Researcher: The target is a Myb-like domain-containing protein, possibly just one domain of it: MKCKSGFSKENLETYEVDGIKYRKSNHRMIYNPEFHENHGKKWSEEDKAYLVQMRPAMKWADLSLALGRTHDVCADKYYELKKQGKLEYYKNLEA

The starting nanobody, numbered sequentially along its chain, is: QVQLVESGGGLVQAGGSLRLSCAASGSISYIRVMGWYRQAPGKQREVVATSIGEDTIVYADSVKGRFTISRDNDKNTVDLQMNNLKPEDTADYYCRALIKDLSGTWRWYWGQGTQVTVSS

This is the structural model for those sequences.
Amino acid sequence: MKCKSGFSKENLETYEVDGIKYRKSNHRMIYNPEFHENHGKKWSEEDKAYLVQMRPAMKWADLSLALGRTHDVCADKYYELKKQGKLEYYKNLEA
Amino acid sequence: QVQLVESGGGLVQAGGSLRLSCAASGSISYIRVMGWYRQAPGKQREVVATSIGEDTIVYADSVKGRFTISRDNDKNTVDLQMNNLKPEDTADYYCRALIKDLSGTWRWYWGQGTQVTVSS
């Protein structure tokens, strides 16, 4: 099974700090409804503006906590907006 | 229903200190993000310092070590202690918050701003 091999097993491993689970390979918080209350919810224009405007000053982990979505979801949204050519629009949105 | 009100701005000599305060009032269930932004004439609004959740604080590089953000969840306030002020810190300072109201709806709010002028 792939989960028993070296690199694949390490990518699936987690650890806990104070009851919060993190992925060992990249130290990202595993989905947790206490911190990711907006999981699955539609992105408002204001949330997109915040993501784009604060990205230069904030690490993905900080943006994740602010927006209530996992690191991966925030990063995916950012690069989706970039691919759509919308970064400049949201950078300048007064929201 | 929710309102943010800043106070504490003014004119100060370079090297001096000011303390800004922002109070949130109204139908508030929880504040996830509460922080300070500034806008100098002709420039884009930028983050200065922000408090996220219970333990996370982010500072802009230009203010780290000089400014300290503190938050009082019982009073729903966030303060910004600004020390060793420089003329480059001259700007309108705005409080911003992400607040869940009593109906469970998350919204972003801005205060009206307070002017800080640092003279040389």

Modeller: All structures and binding effects here are computational predictions, with no experimental measurements behind them.

Researcher: The first candidate is V58I/W108D, written V58->I/W108->D. The binder's V58, in CDR2, rests against target M58 and D62. Its W108, in CDR3, lies on target E46 and Y50 and hydrogen-bonds to D47. Would you expect these mutations to loosen its hold?

Modeller: Yes, the predicted hold is far looser, with no reliable binding pose. Aspartate probably suits this acidic patch poorly, though the two mutations can't be separated. The starting design remains the running best.

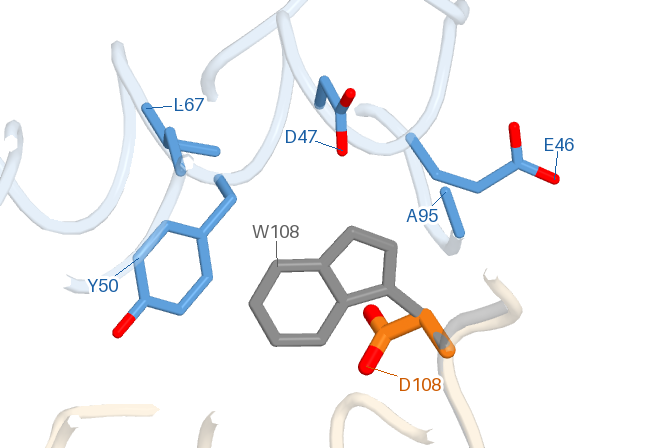
W108->D, laid onto the earlier pose near target E46, D47 and Y50, with the old side chain gray, the new one orange and target residues blue. Each close-up shows one of several predicted models, with close polar atoms joined by dashes; some don't hold up in repeat predictions, and the text doesn't count them.

Researcher: In CDR2, T56 grazes target D62 and L65, while K100 in CDR3 forms a salt bridge with target E37. Quick check on T56->N/K100->S: gain, loss, or wash?

Modeller: A large predicted loss, and the pose becomes uncertain. Serine cannot supply lysine's positive charge, a plausible cause, although T56->N may contribute.

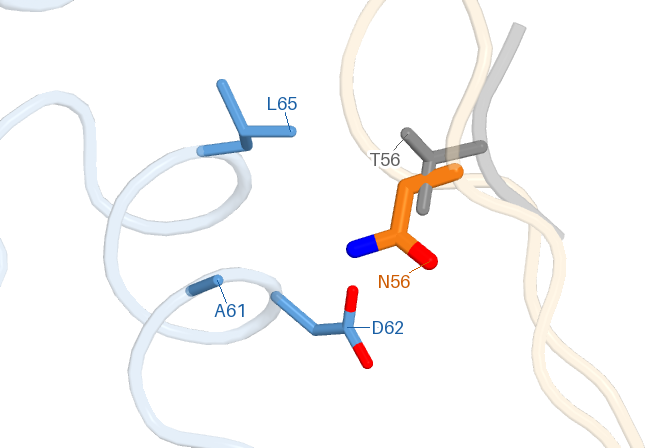
T56->N, laid onto the earlier pose near target D62 and L65.

Researcher: Back to W108 and its contacts with target E46, D47 and Y50. Will the target be bound less tightly after W108->F?

Modeller: Yes, less tightly in the prediction, without a dependable pose. Phenylalanine is aromatic but smaller, and lacks the ring NH that can donate a hydrogen bond. Aromatic character alone seems insufficient.

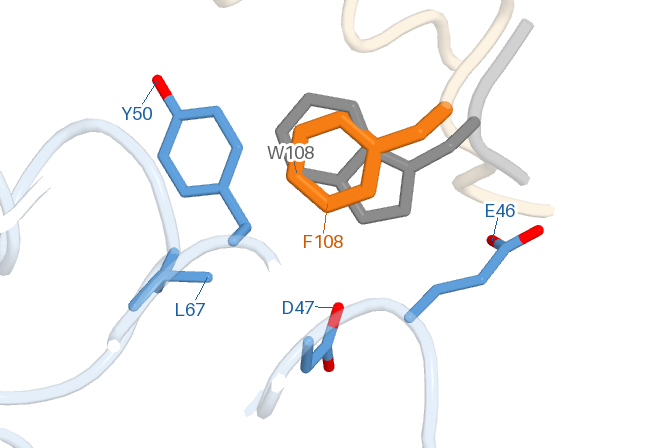
W108->F beside target E46, D47 and Y50.

Researcher: R32, in CDR1, hydrogen-bonds to the backbone of target F35, forms a salt bridge with E37 and leans on A66. Would you expect R32->N to loosen the hold?

Modeller: Yes, the modelled hold is much looser, and the binder's placement is unclear. Asparagine can hydrogen-bond, but probably lacks the reach and charge to replace arginine.

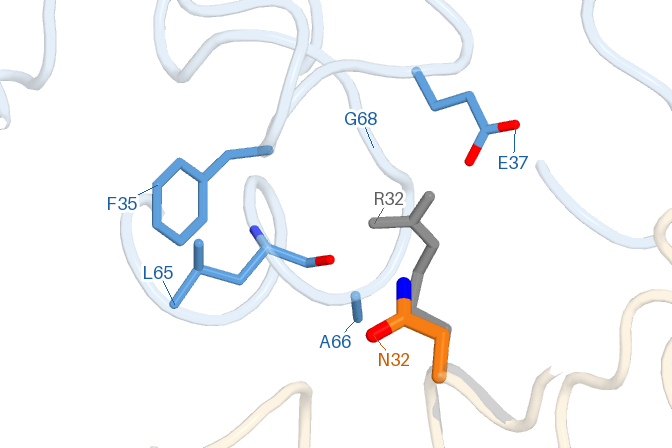
R32->N, laid onto the earlier pose near target F35, E37 and A66.

Researcher: And R32->V, replacing the same contacts to target F35, E37 and A66: gain, loss, or wash?

Modeller: A large predicted loss, again with no trustworthy pose. Short polar and short hydrophobic side chains both fare badly, suggesting that length matters.

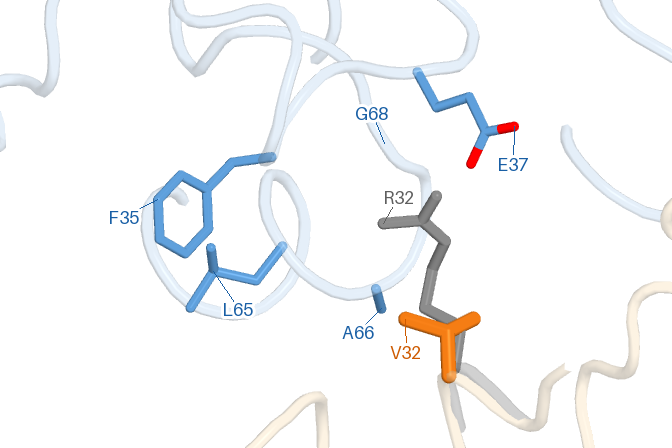
R32->V, laid onto the earlier pose near target F35, E37 and A66.

Researcher: R96, in CDR3, hydrogen-bonds to the backbone of target A95. Will binding be less tight after R96->H?

Modeller: Yes, predicted binding is weaker and the pose is in doubt. Histidine is shorter and mostly neutral, so it may not reach that backbone.

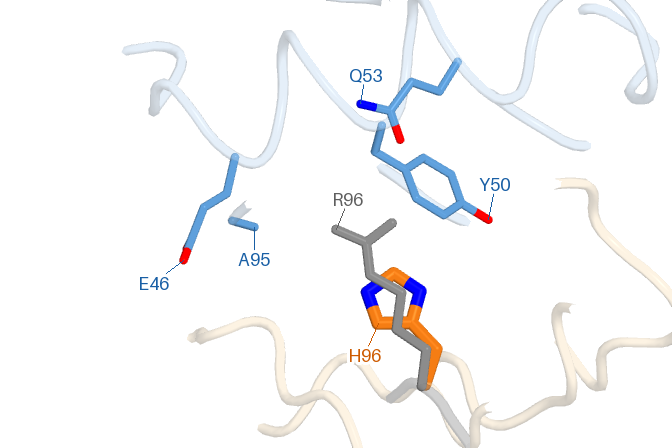
R96->H near target Y50, Q53 and A95.

Researcher: V33 in CDR1 sits against target A66, and W106 in CDR3 against target E37. Would you expect V33->E/W106->F to loosen the hold?

Modeller: Yes, greatly, according to the prediction, which finds no convincing pose. A charge pressed against alanine's methyl group could be costly, but the smaller ring at 106 may share the blame.

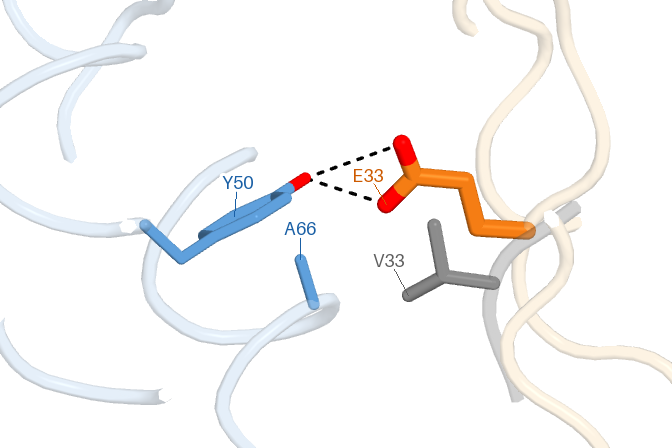
V33->E near target Y50 and A66.

Researcher: In CDR3, L98 only brushes target A66, and I99 has no consistent target contact. L98->N/I99->V: gain, loss, or wash?

Modeller: A large predicted gain, making this the running best. N98 still only brushes A66, and V99 makes no lasting contact. The changes appear elsewhere: the binder's R32 gains a hydrogen bond to the target's A66 backbone, while losing its packing there and its salt bridge to E37. Framework Q44 loses a hydrogen bond to target N92. The loops may settle differently, but the contacts don't explain so large a gain.

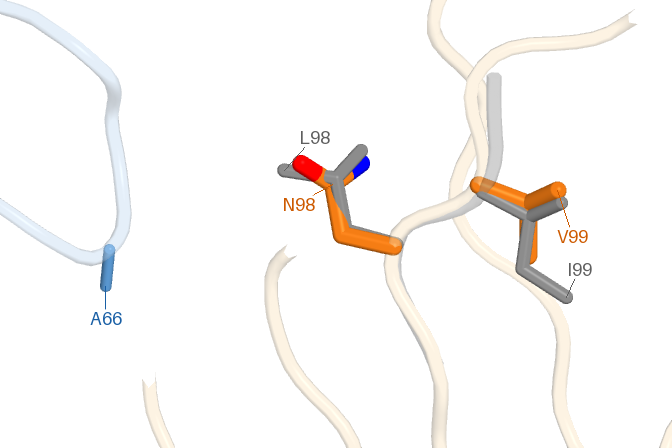
L98->N/I99->V near target A66.

Researcher: On this new background, I52 in CDR2 nestles among target M58, D62, L65 and A66. Will binding be less tight after I52->G?

Modeller: Yes, far less tight in the model, with no reliable pose. Removing the side chain probably leaves a hollow against this largely hydrophobic surface and makes the loop more flexible.

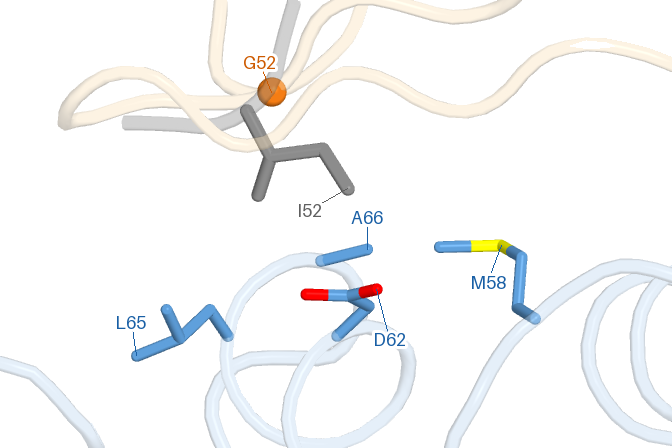
I52->G beside target M58, D62, L65 and A66.

Researcher: R32 now hydrogen-bonds to the target's A66 backbone, and R107 in CDR3 skims target E46. Would you expect R32->G/R107->Y to loosen the hold?

Modeller: Yes, the predicted hold is far looser and the pose unresolved. Glycine has no side chain to make that bond, and removing both arginines may weaken attraction to an acidic surface. Their separate effects are unknown.

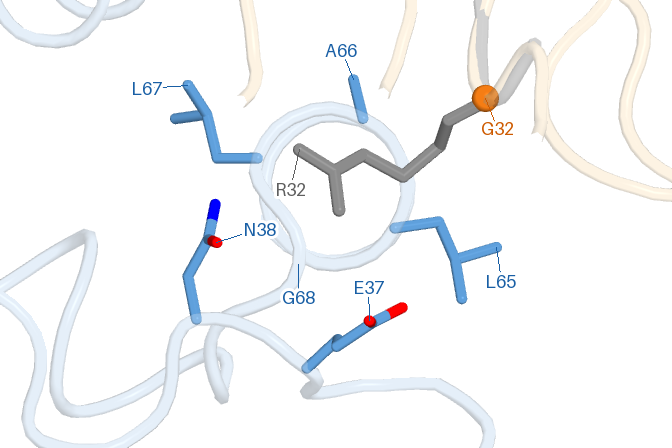
R32->G, laid onto the earlier pose near target E37, A66 and G68.

Researcher: S29 in CDR1 has no regular target contact, and N98 just brushes target A66. S29->F/N98->L: gain, loss, or wash?

Modeller: A large predicted loss. F29 finds no stable contact, and L98 still brushes A66. The earlier rearrangement reverses: R32 trades its bond to the A66 backbone for packing there and the E37 salt bridge, and Q44 bonds to target N92 again. With V99 still present, this points to N98 as the source of the earlier gain, though S29->F clouds the comparison.

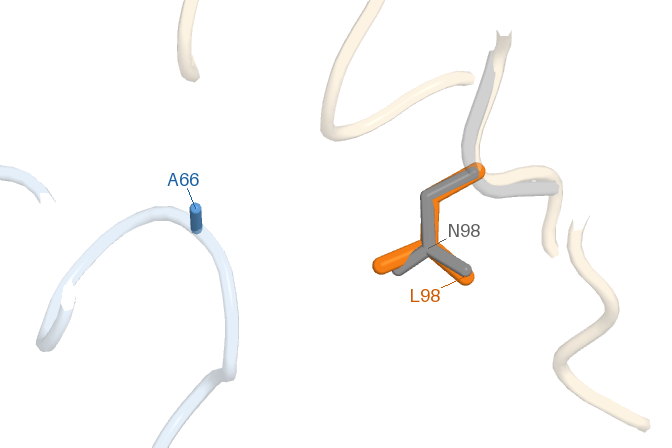
N98->L near target A66.

Researcher: R32->L/W106->T replaces the arginine bonded to the target's A66 backbone and the tryptophan lying on target E37. Will binding be less tight?

Modeller: Yes, it is predicted to weaken, though a pose survives. L32 makes only glancing contact with target E37, N38, A66, L67 and G68, while T106 hydrogen-bonds to N38. That new bond apparently cannot make up for what the two larger side chains provided.

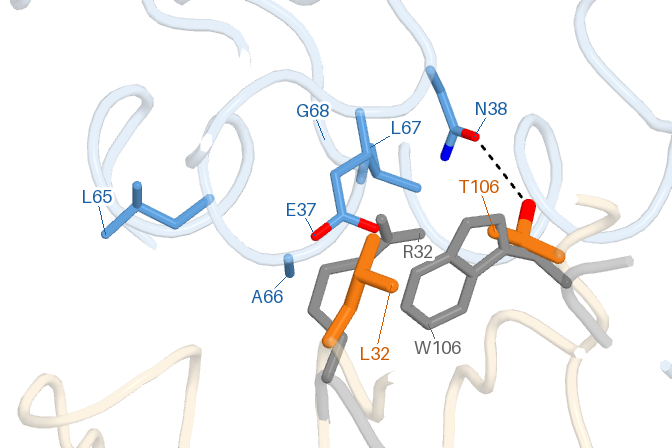
R32->L/W106->T near target E37, N38 and A66.

Researcher: W108 still covers target E46 and Y50 and bonds to D47. Would you expect W108->I to loosen the hold?

Modeller: Yes, sharply in the prediction, leaving no credible pose. Isoleucine is hydrophobic but has neither a flat ring nor a side-chain hydrogen-bond donor, and this site probably benefits from both.

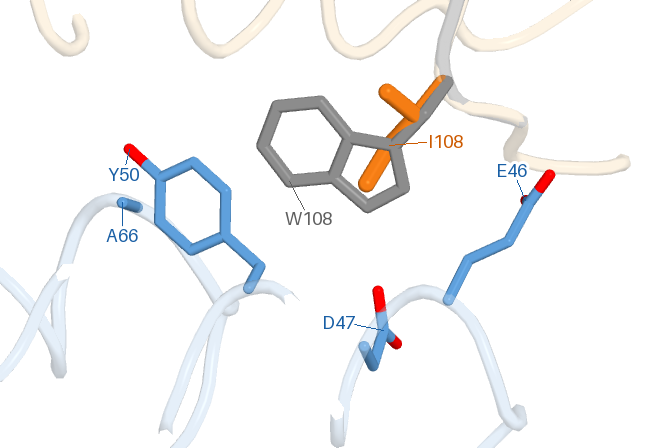
W108->I, laid onto the earlier pose near target E46, D47 and Y50.

Researcher: What about I52->T, where isoleucine meets target M58, D62, L65 and A66? Gain, loss, or wash?

Modeller: A large predicted loss. T52 keeps L65 and A66 but loses M58 and D62. Elsewhere, R32 picks up packing on target A66, T56 on D62, and Q44 bonds to N92, without rescuing it. Together with the glycine result, this suggests position 52 needs hydrophobic bulk.

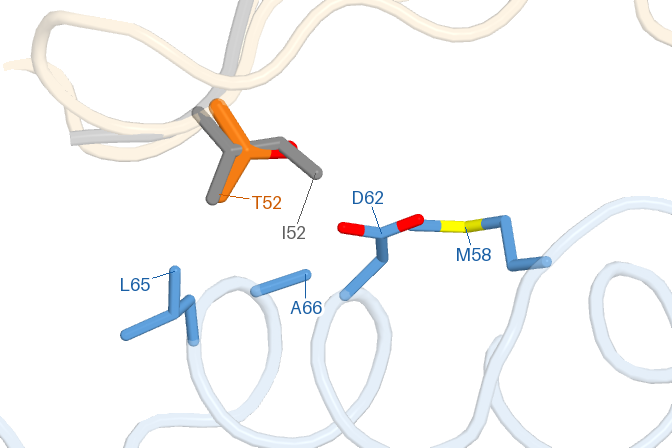
I52->T beside target M58, D62, L65 and A66.

Researcher: T56 now rests on target L65, and W108 on target E46, D47 and Y50. Will binding be less tight after T56->Y/W108->N?

Modeller: Yes, much less tight as modelled, and the pose is uncertain. Losing the tryptophan could be enough, given the single mutations at 108, so this says little about tyrosine at 56.

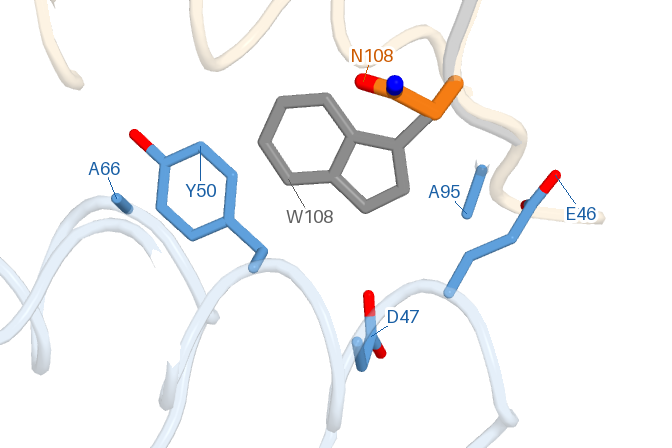
W108->N, laid onto the earlier pose near target E46, D47 and Y50.

Researcher: T56->V/N98->T changes the threonine against target L65 and the asparagine grazing target A66. Would you expect a looser hold?

Modeller: Yes, the predicted hold loosens. V56 lies against target D62 instead, T98 still grazes A66, and Q44 regains its bond to N92. Valine has no hydroxyl to offer an acidic neighbour, and threonine may shape CDR3 differently from asparagine, but neither effect is isolated.

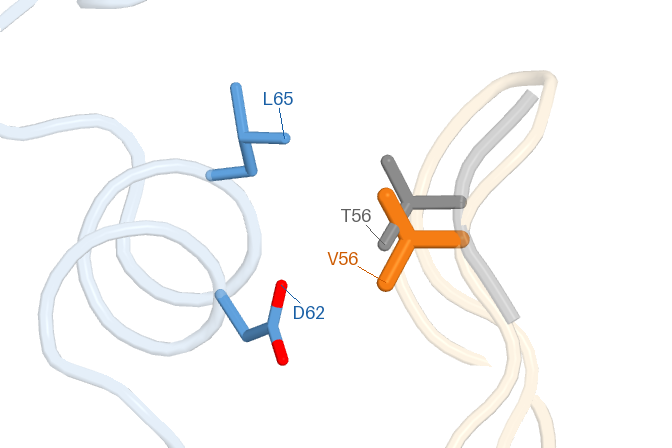
T56->V near target D62 and L65.

Researcher: G53, in CDR2, has no persistent contact with the target. G53->L: gain, loss, or wash?

Modeller: A predicted gain, and this candidate becomes the running best. L53 settles against target F35 and L65, and the binder's T50 now contacts target M58. Leucine probably covers hydrophobic surface that glycine left open, extending the patch around I52.

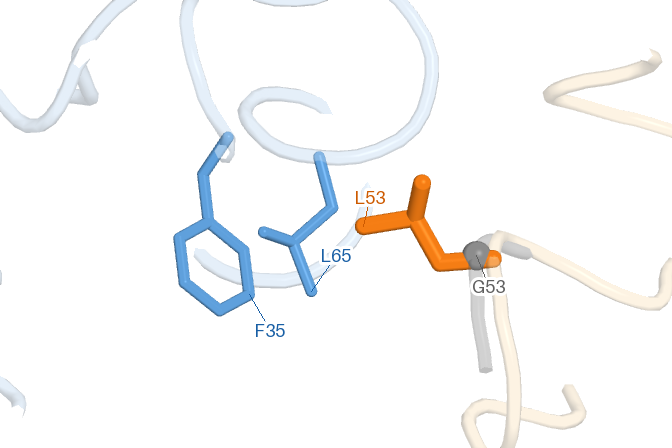
G53->L beside target F35 and L65.

Researcher: With L53 in place, N98 still has only a light touch on target A66. Will binding be less tight after N98->I?

Modeller: Yes, less tight in the prediction. I98 gains packing on target Y50, R32 adds a hydrogen bond to the L65 backbone, and W108 packs against D47, while K100 loses its packing on E37. These contacts don't readily explain the loss. Since this mutation comes alone, it supports a preference for asparagine at 98, perhaps through loop shape.

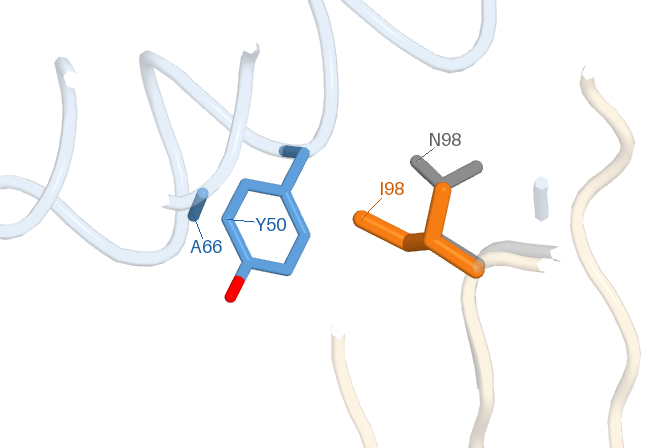
N98->I near target Y50 and A66.

Researcher: R32 bonds to the target's A66 backbone and leans on G68, while L53 covers target F35 and L65. Would you expect R32->V/L53->D to loosen the hold?

Modeller: Yes, the predicted hold is far looser, with no dependable pose. Valine at 32 already fares badly alone in the starting design, and aspartate puts a charge against hydrophobic residues, so both may contribute.

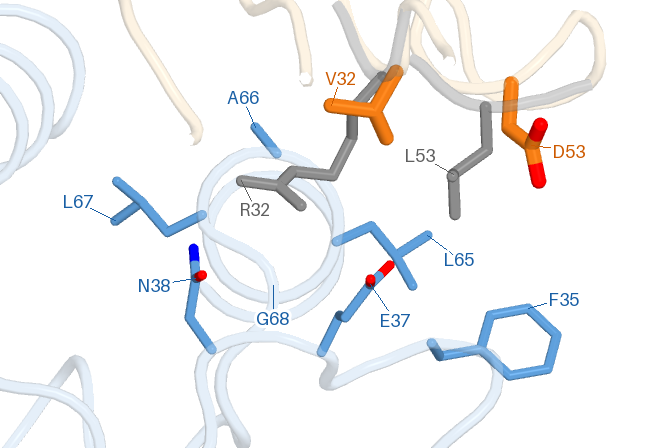
R32->V/L53->D, laid onto the earlier pose near target F35, L65, A66 and G68.

Researcher: Which design is best overall?

Modeller: The one carrying G53->L/L98->N/I99->V, which has a confidently modelled interface and is predicted to bind far better than the start: QVQLVESGGGLVQAGGSLRLSCAASGSISYIRVMGWYRQAPGKQREVVATSILEDTIVYADSVKGRFTISRDNDKNTVDLQMNNLKPEDTADYYCRANVKDLSGTWRWYWGQGTQVTVSS

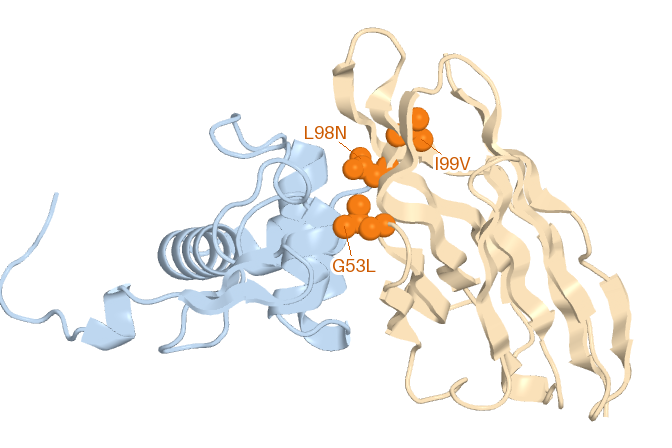
The final complex, with the target pale blue, the binder pale orange and side chains that differ from the start as orange spheres.

Researcher: What does this target want from a binder?

Modeller: The predictions favor hydrophobic cover over target F35, M58, L65 and A66, with isoleucine at binder position 52 and leucine at 53, flanked by V33, T50 and V58. They favor tryptophan at 108, where a broad ring with a hydrogen-bond donor meets target E46, D47 and Y50. Long arginines are preferred at 32 and 96, reaching the target backbone at A66 and A95. Asparagine is favored at 98, despite hardly touching the target.

The binder's K100 and W106 meet target E37 and look worth keeping, though neither is mutated alone. The framework also takes part, untested by mutation: Y37 and V47 lie on target M54, R45 pairs with E94, and W110 bonds to the A95 backbone.

The predictions argue against shrinking 32, 52, 96 or 108, and against leucine or isoleucine at 98. More tentatively, they discourage acidic side chains at 33, 53 and 108. An added contact is not enough by itself, since several candidates gain one and are still predicted to bind less well.